The target is PIN4 from Fusarium, a peptidyl-prolyl cis-trans isomerase. The site is mostly loops and strands, mixing hydrophobic and charged side chains, and the binder is a 122-residue nanobody.

Target sequence: MGKNDKKGADKGGKAKGGDKGKDAKDTKDSGSGGKAKGAQSINVRHILCEKHAKKEEALAKLNDGVKFDEVAREYSEDKARQGGSLGWKTKGSLDPKFEEVAFALETSTTNSPKFVEVKTGFGYHIIMVEGRK

Starting binder: EVQLLESGGGEVQPGGSLRLSCAASGSTFSSYYMSWYRQAPGKQREWVSTINPSGNTEYAESVKGRFTISRDNAKNTLYLQMSSLRAEDTAVYYCARSTSPYVRLDDEDVYWGQGTLVTVKP

In silico complex, binder last:
């Protein structure tokens, strides 16, 4: 059974944004894995870059297998010293676009991260989730 | 110590407008994320809007198009212009200063104001 997203990356987005070309690139698996439906809180990390080119460099490092928290320390413009950790966040405490993709994301570890991209008014985010409850 | 003082709350009829202010003392705003949150009776505190140091903004879906966040760094003051108010906007509104665009309940680097009450009455 492969880990796959049930939809294409037709406009680069995966998180449901209401169209085929979702803004976020959603690589979420077909609903299997560690995702907890109906979770109230997630333990989330992100890499935030104001400039697209910087986010692309960070993404390249992740795709090369560099640990998520290490990439965050070098590239993130938020919580860099904490490896991008935002800690536990409840529904309603995050930007809607960020929240939608993050709550749908499977849990993973910084060594083997499952991540998704989203753009907000604060810049470009690469997001992973380490826990849910 | 940083203090945040909200003002501008009050009673308003549906469809009305209010402008909230949050004045900071103890340091400047200019390098921080500034946010508005609100809490209705019996509900959890919920995010309303955030403005980053560069002036970029984000809004909760329920207020987008009706509320406008802004900041005046020279006056160390954060604003929330609310229009087309509805009954569900009734809440105590809090401002928050943080180093992160997304505040968590137990963040130790977040400063909260005391809140200002907004009541939308028929």
């Amino acid at each position: 059974m492969g880990k796959n997203d049930k939809k294409g990356a037709d406009k680069g987005g995966k998180a449901k944004g209401g169209d085929k070309g979702k803004d976020a690139k959603d690589t979420k698996d077909s609903g299997s894995g560690g995702k907890a439906k109906g979770a109230q809180s997630i333990n989330v990390r992100h890499i935030l870059c104001e400039k697209h080119a910087k986010k692309e460099e960070a993404l390249a490092k992740l795709n090369d297998g560099v640990k998520f928290d290490e990439v965050a320390r070098e590239y993130s413009e938020d919580k860099a010293r904490q490896g991008g950790s935002l800690g536990w966040k409840t529904k309603g405490s995050l930007d809607p676009k960020f929240e939608e993709v993050a709550f749908a994301l499977e849990t993973s570890t910084t060594n083997s991260p499952k991540f998704v991209e989203v753009k907000t008014g604060f810049g470009y985010h690469i997001i992973m989730v380490e826990g849910r409850k | 110590e940083v203090q945040l003082l909200e003002s501008g709350g009050g009673e308003v009829q549906p469809g009305g407008s209010l402008r909230l202010s949050c004045a900071a003392s103890g340091s400047t705003f200019s390098s921080y994320y500034m946010s508005w949150y609100r809490q209705a009776p019996g509900k959890q505190r919920e995010w309303v809007s955030t403005i980053n140091p560069s002036g970029n903004t984000e809004y909760a879906e329920s207020v987008k198009g009706r509320f406008t966040i802004s900041r005046d760094n020279a006056k160390n003051t954060l604003y929330l212009q609310m229009s087309s108010l509805r009954a569900e906007d009734t809440a105590v509104y809090y401002c928050a200063r943080s180093t992160s665009p997304y505040v968590r309940l137990d963040d130790e680097d977040v400063y909260w104001g005391q809140g200002t009450l907004v009541t939308v009455k028929p």

Numbering runs sequentially along each chain, without an antibody scheme. All structures and binding outcomes here come from computation, and none has been measured.

Initially, the binder's Tyr33, Thr50, Asn52 and Glu58 gather around target Phe122, while CDR3 residues 100 to 104 reach target residues including Asp78, Lys89 and Asp95. Each trial makes one substitution in the parent, the best design so far, and only improvements carry forward.

## Trial 1: Val103

For valine 103 to tyrosine, the call is that predicted binding is about flat. Either residue hydrogen-bonds to target Lys89 through its backbone, which needs no particular side chain. Binder Tyr102 gains a hydrogen bond to target Asp95, without evident benefit.

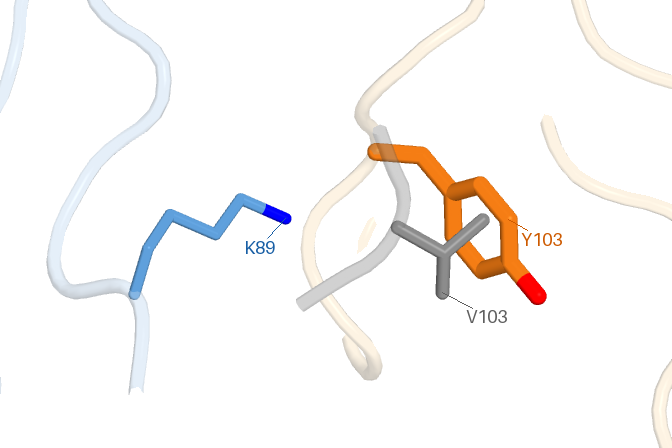
Valine 103 (gray) to tyrosine (orange), with target Lys89 in blue. Here and below, any dashes link polar atoms that lie close in one sampled model; only those that persist from model to model count as bonds in the text.

## Trial 2: Tyr102

If the binder acquires tyrosine 102 to valine, the complex is expected to be more stable. Valine gives up target Leu94, Phe122 and His125, keeps His46, Asp95 and Phe98, and adds Leu86. The pose shifts, and backbone hydrogen bonds form from Val102 to target Asp95 and from binder Arg104 to target Ser93. The smaller residue may let the two main chains pair. Binder Asn56 also trades its hydrogen bond from target Gly121 to Glu50. This becomes the parent.

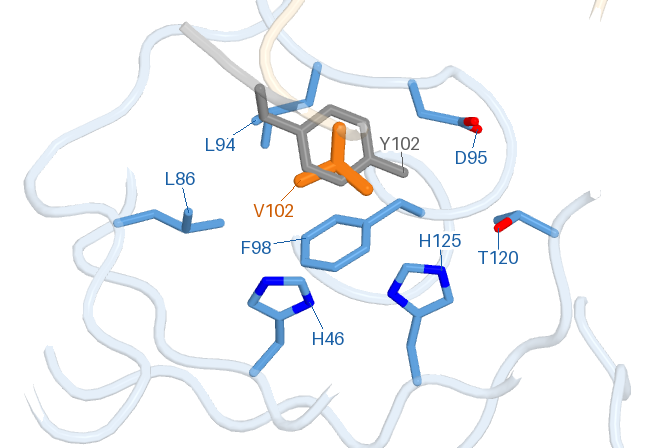
Tyrosine 102 to valine, with target His46, Leu86, Asp95 and Phe98.

## Trial 3: Leu105

Bearing leucine 105 to isoleucine, the binder is predicted to bind less strongly. Both residues rest against target Ser93 and share a backbone hydrogen bond with it, so the contacts leave the loss unexplained.

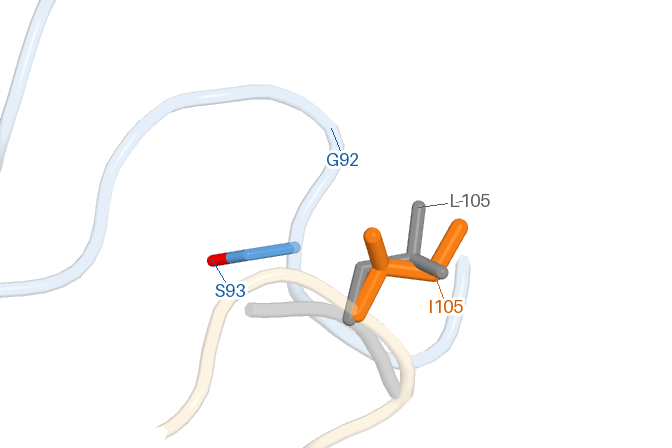
Leucine 105 to isoleucine, beside target Gly92 and Ser93.

## Trial 4: Thr50

Threonine 50 to phenylalanine is predicted to be detrimental to binding. This CDR2 position still touches target Phe122, but binder Glu58 loses its packing against target Gly121 and Phe122, suggesting that the ring crowds a neighbour.

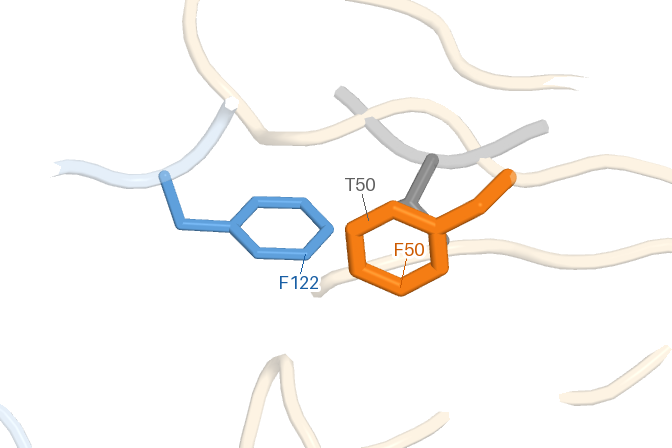
Threonine 50 to phenylalanine, beside target Phe122.

## Trial 5: Arg104

The computed call for arginine 104 to leucine is roughly unchanged binding, so arginine stays. Leucine loses the salt bridge to target Asp95 but preserves the backbone bond to Ser93 and the packing against Leu94 and Asp95. The charge therefore looks dispensable.

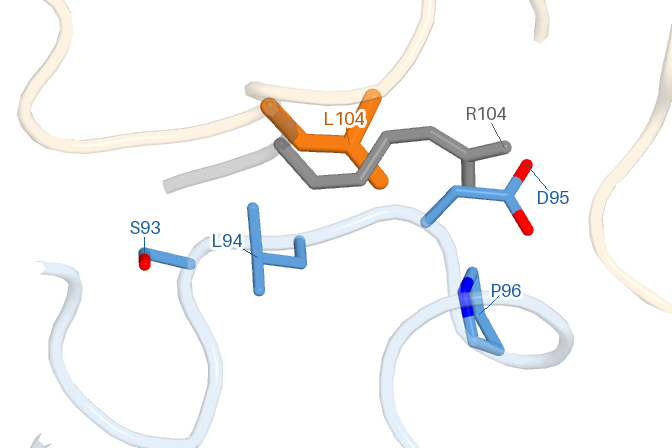
Arginine 104 to leucine, overlaid in the new pose, with target Ser93, Leu94 and Asp95.

## Trial 6: Leu105

With leucine 105 changed to tyrosine, the modelled complex is more stable. The contacts with target Ser93 persist. Elsewhere, binder Asp109 gains a salt bridge to target Lys89 and binder Tyr33 leaves target Phe122, so the benefit may be indirect. Tyr105 joins Val102 in the parent.

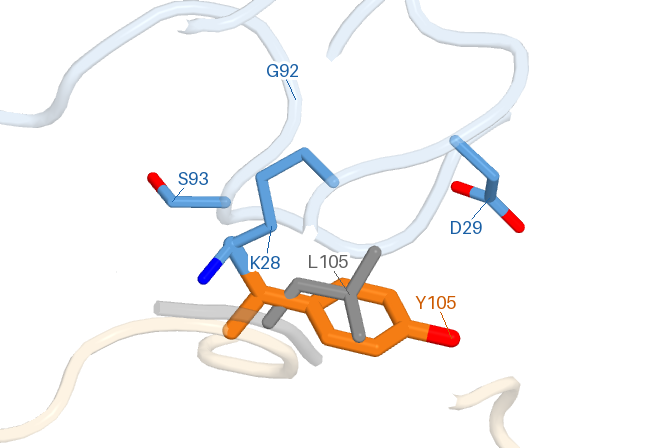
Leucine 105 to tyrosine, overlaid in the new pose, with target Gly92 and Ser93.

## Trial 7: Ser100

Carrying serine 100 to glutamine, the binder is expected to bind far less strongly. Serine hydrogen-bonds to target Asp78, whereas the variant cannot be placed reliably. Glutamine can donate a hydrogen bond too, but may be too long here.

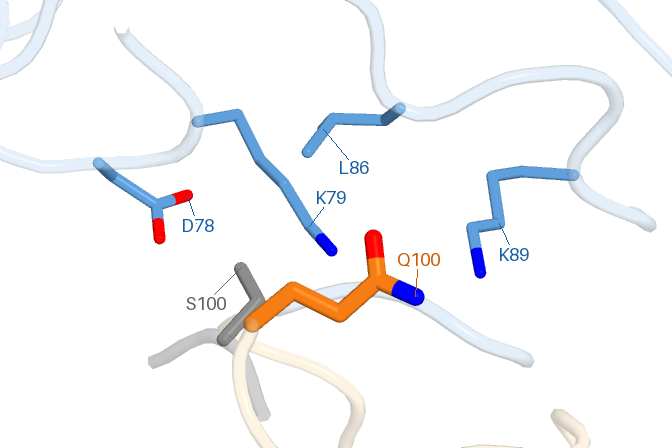
Serine 100 to glutamine, with target Asp78, Lys79, Leu86 and Lys89.

## Trial 8: Tyr105

Applied to the parent, tyrosine 105 to tryptophan is predicted to harm binding. The contacts with target Ser93 survive, but the pose shifts, perhaps to accommodate the larger ring. Binder Tyr33 and Pro101 pick up target Phe122 and Leu48 respectively, without making up the difference.

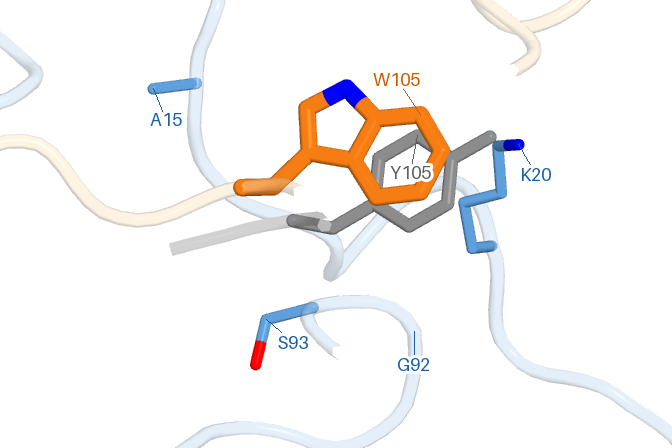
Tyrosine 105 to tryptophan, overlaid in the new pose, with target Gly92 and Ser93.

## Trial 9: Asn52

For asparagine 52 to tyrosine, predicted binding is sharply down. Tyrosine still meets target Phe122, but the pose moves and binder Asn56 and Glu58 both lose that ring. The added bulk seems to displace them.

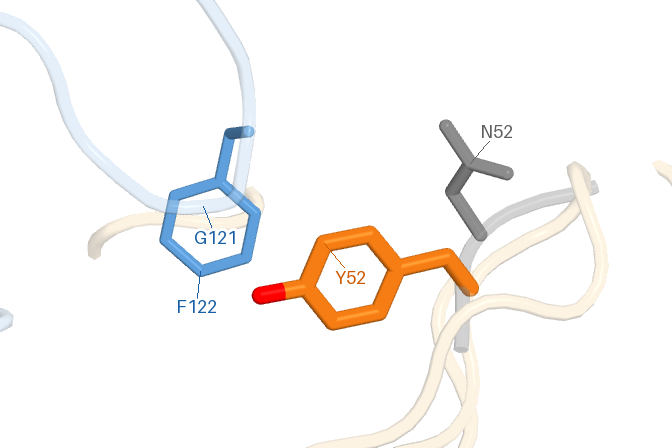
Asparagine 52 to tyrosine, beside target Gly121 and Phe122.

## Trial 10: Ser100

Should the binder acquire serine 100 to arginine, the complex is predicted to be much less stable. Arginine might seem a natural partner for target Asp78, which serine hydrogen-bonds, yet no dependable pose emerges. As with glutamine, length is a plausible cause.

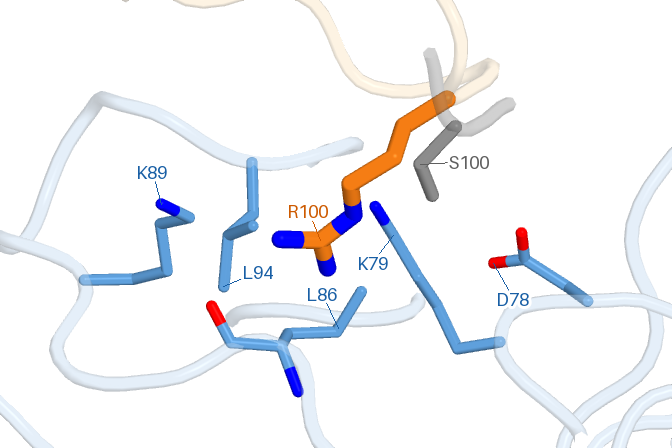
Serine 100 to arginine, laid onto the parent's pose, with target Asp78, Lys79 and Lys89.

## Trial 11: Val102

With the valine 102 to phenylalanine substitution, the binder is modelled to bind far more weakly. Valine lies against target Leu86 and Phe98 and pairs its backbone with Asp95, while the variant's placement is uncertain. A ring may not fit that arrangement, although the starting design accommodates tyrosine in a different pose.

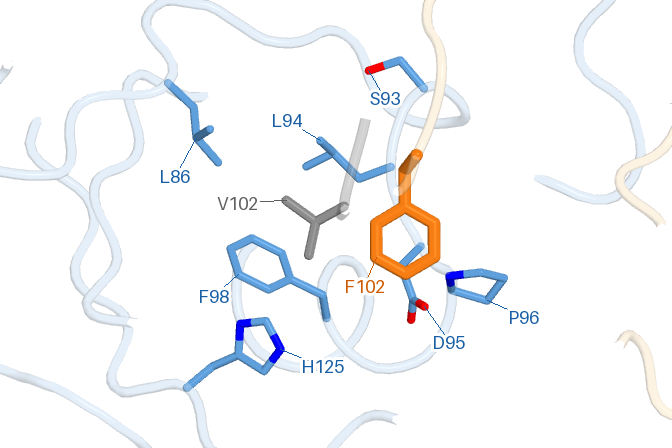
Valine 102 to phenylalanine, laid onto the parent's pose, with target Leu86, Asp95 and Phe98.

## Trial 12: Val103

Valine 103 to lysine is predicted to be highly detrimental. Valine sits against target Lys89 and Leu94, and the variant has no convincing binding mode. A positive charge near target Lys89 and Lys79 could be repelled.

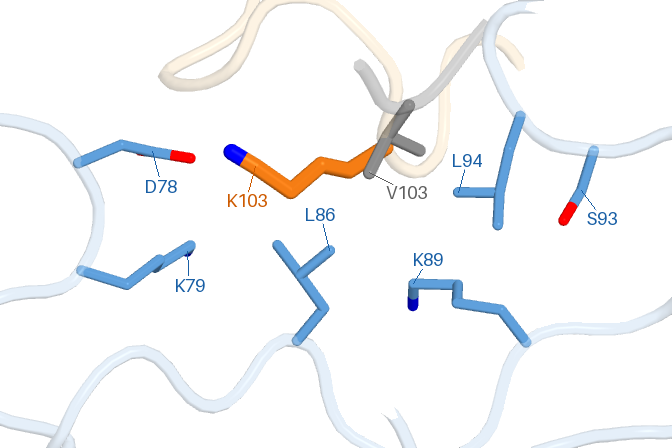
Valine 103 to lysine, laid onto the parent's pose, with target Lys79, Lys89 and Leu94.

## Trial 13: Arg104

The call for arginine 104 to glycine is a steep fall in computed binding. Contacts with target Ser93 through Pro96 vanish, and glycine only grazes Lys89. In the shifted pose, binder Val102 also loses its backbone bond to target Asp95. Since leucine is tolerated in trial 5, the likely problem is lost packing and a floppier loop.

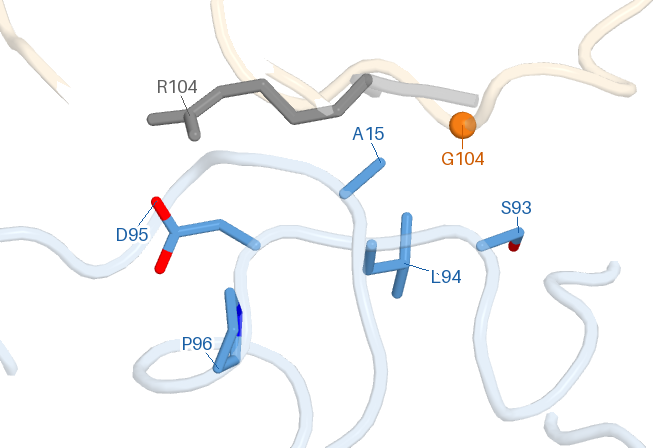
Arginine 104 to glycine, with target Ser93, Leu94, Asp95 and Pro96.

## Trial 14: Val110

Given valine 110 to isoleucine, the complex is expected to be more stable. The pose shifts, but neither residue touches the target consistently, so direct contacts do not explain the gain. Ile110 enters the parent.

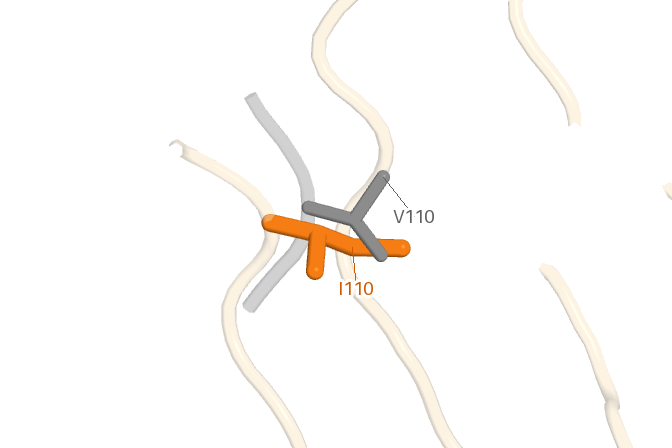
Valine 110 to isoleucine, overlaid in the new pose, with no target residue close enough to draw.

## Trial 15: Tyr105

Bearing tyrosine 105 to isoleucine, the binder is predicted to bind much less strongly. The contacts with target Ser93 are again unchanged. Isoleucine now trails both leucine and tyrosine, hinting that branching next to the backbone is unfavourable here.

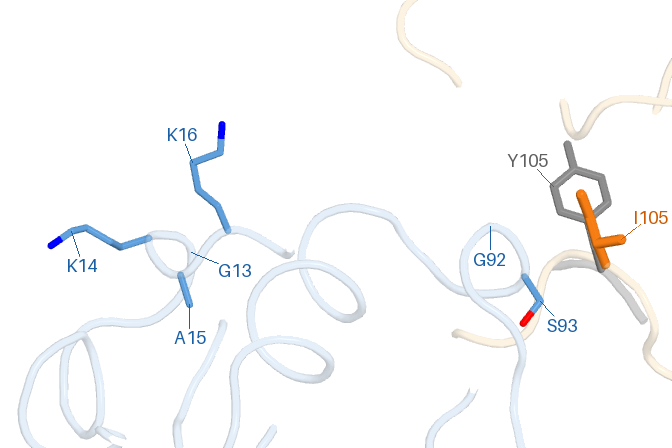
Tyrosine 105 to isoleucine, with target Lys16, Gly92 and Ser93.

## Trial 16: Asn52

In this parent, asparagine 52 to tryptophan is predicted to hurt binding badly. Tryptophan keeps target Phe122 and adds Glu50, and binder Glu58 moves away from the like charge of target Asp95. Those changes sound helpful, but the pose shifts as it does with tyrosine, again suggesting too much bulk.

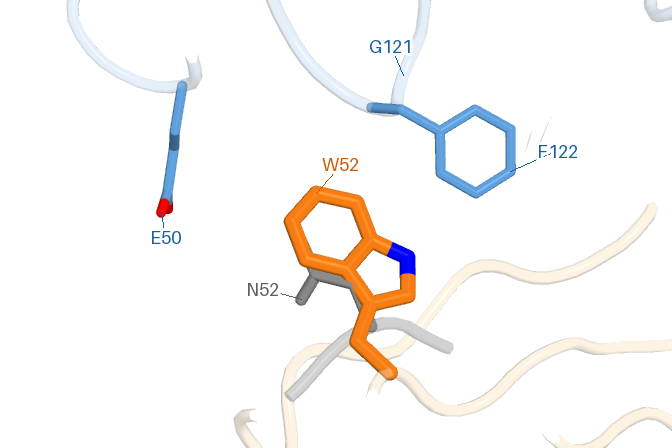
Asparagine 52 to tryptophan, with target Glu50, Gly121 and Phe122.

## Trial 17: Val103

For valine 103 to tyrosine in the current parent, predicted binding is down. The ring keeps target Lys89 and Leu94 and adds Lys79 and Leu86. However, the pose shifts, and binder Val102 and Tyr105 lose their packing against target Asp95 and Ser93 respectively. The same substitution is neutral in trial 1, so its cost probably depends on how the loop now sits.

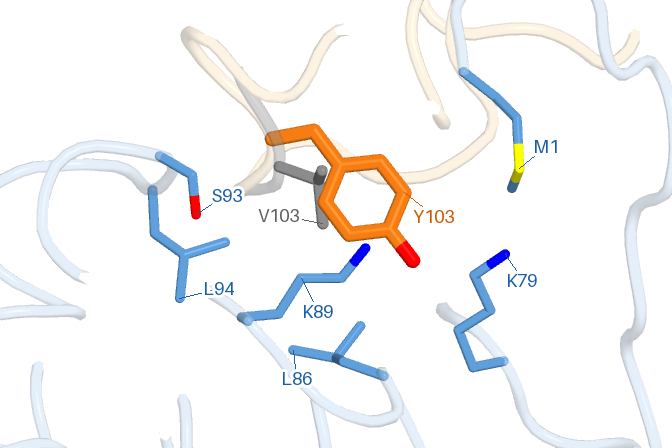
Valine 103 to tyrosine, with target Lys79, Leu86, Lys89 and Leu94.

## What the predictions favour

The best design combines tyrosine 102 to valine, leucine 105 to tyrosine and valine 110 to isoleucine. It is predicted to bind far better than the start, with a confidently modelled interface.

Final binder: EVQLLESGGGEVQPGGSLRLSCAASGSTFSSYYMSWYRQAPGKQREWVSTINPSGNTEYAESVKGRFTISRDNAKNTLYLQMSSLRAEDTAVYYCARSTSPVVRYDDEDIYWGQGTLVTVKP

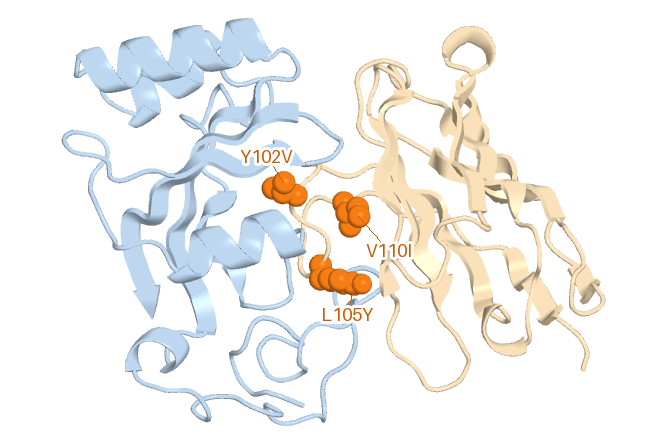
The final complex, with the target pale blue, the binder pale orange and the substituted side chains as orange spheres.

The predictions favour a CDR3 that pairs its backbone with the target's, joining binder position 102 to target Asp95 and positions 104 and 105 to target Ser93. Along that binder loop, they prefer a small serine at 100 for target Asp78, compact valines at 102 and 103, a side chain that can pack at 104 (arginine or leucine), and tyrosine at 105. Isoleucine at 110 helps without steady contact.

In CDR2, they favour keeping the modest Thr50 and Asn52 against target Phe122, with binder Glu58 alongside and binder Ser54 and Asn56 hydrogen-bonding to target Glu50. The binder residues to avoid are aromatics at 50, 52 and 102, long side chains at 100, lysine or tyrosine at 103, glycine at 104, and isoleucine or tryptophan at 105.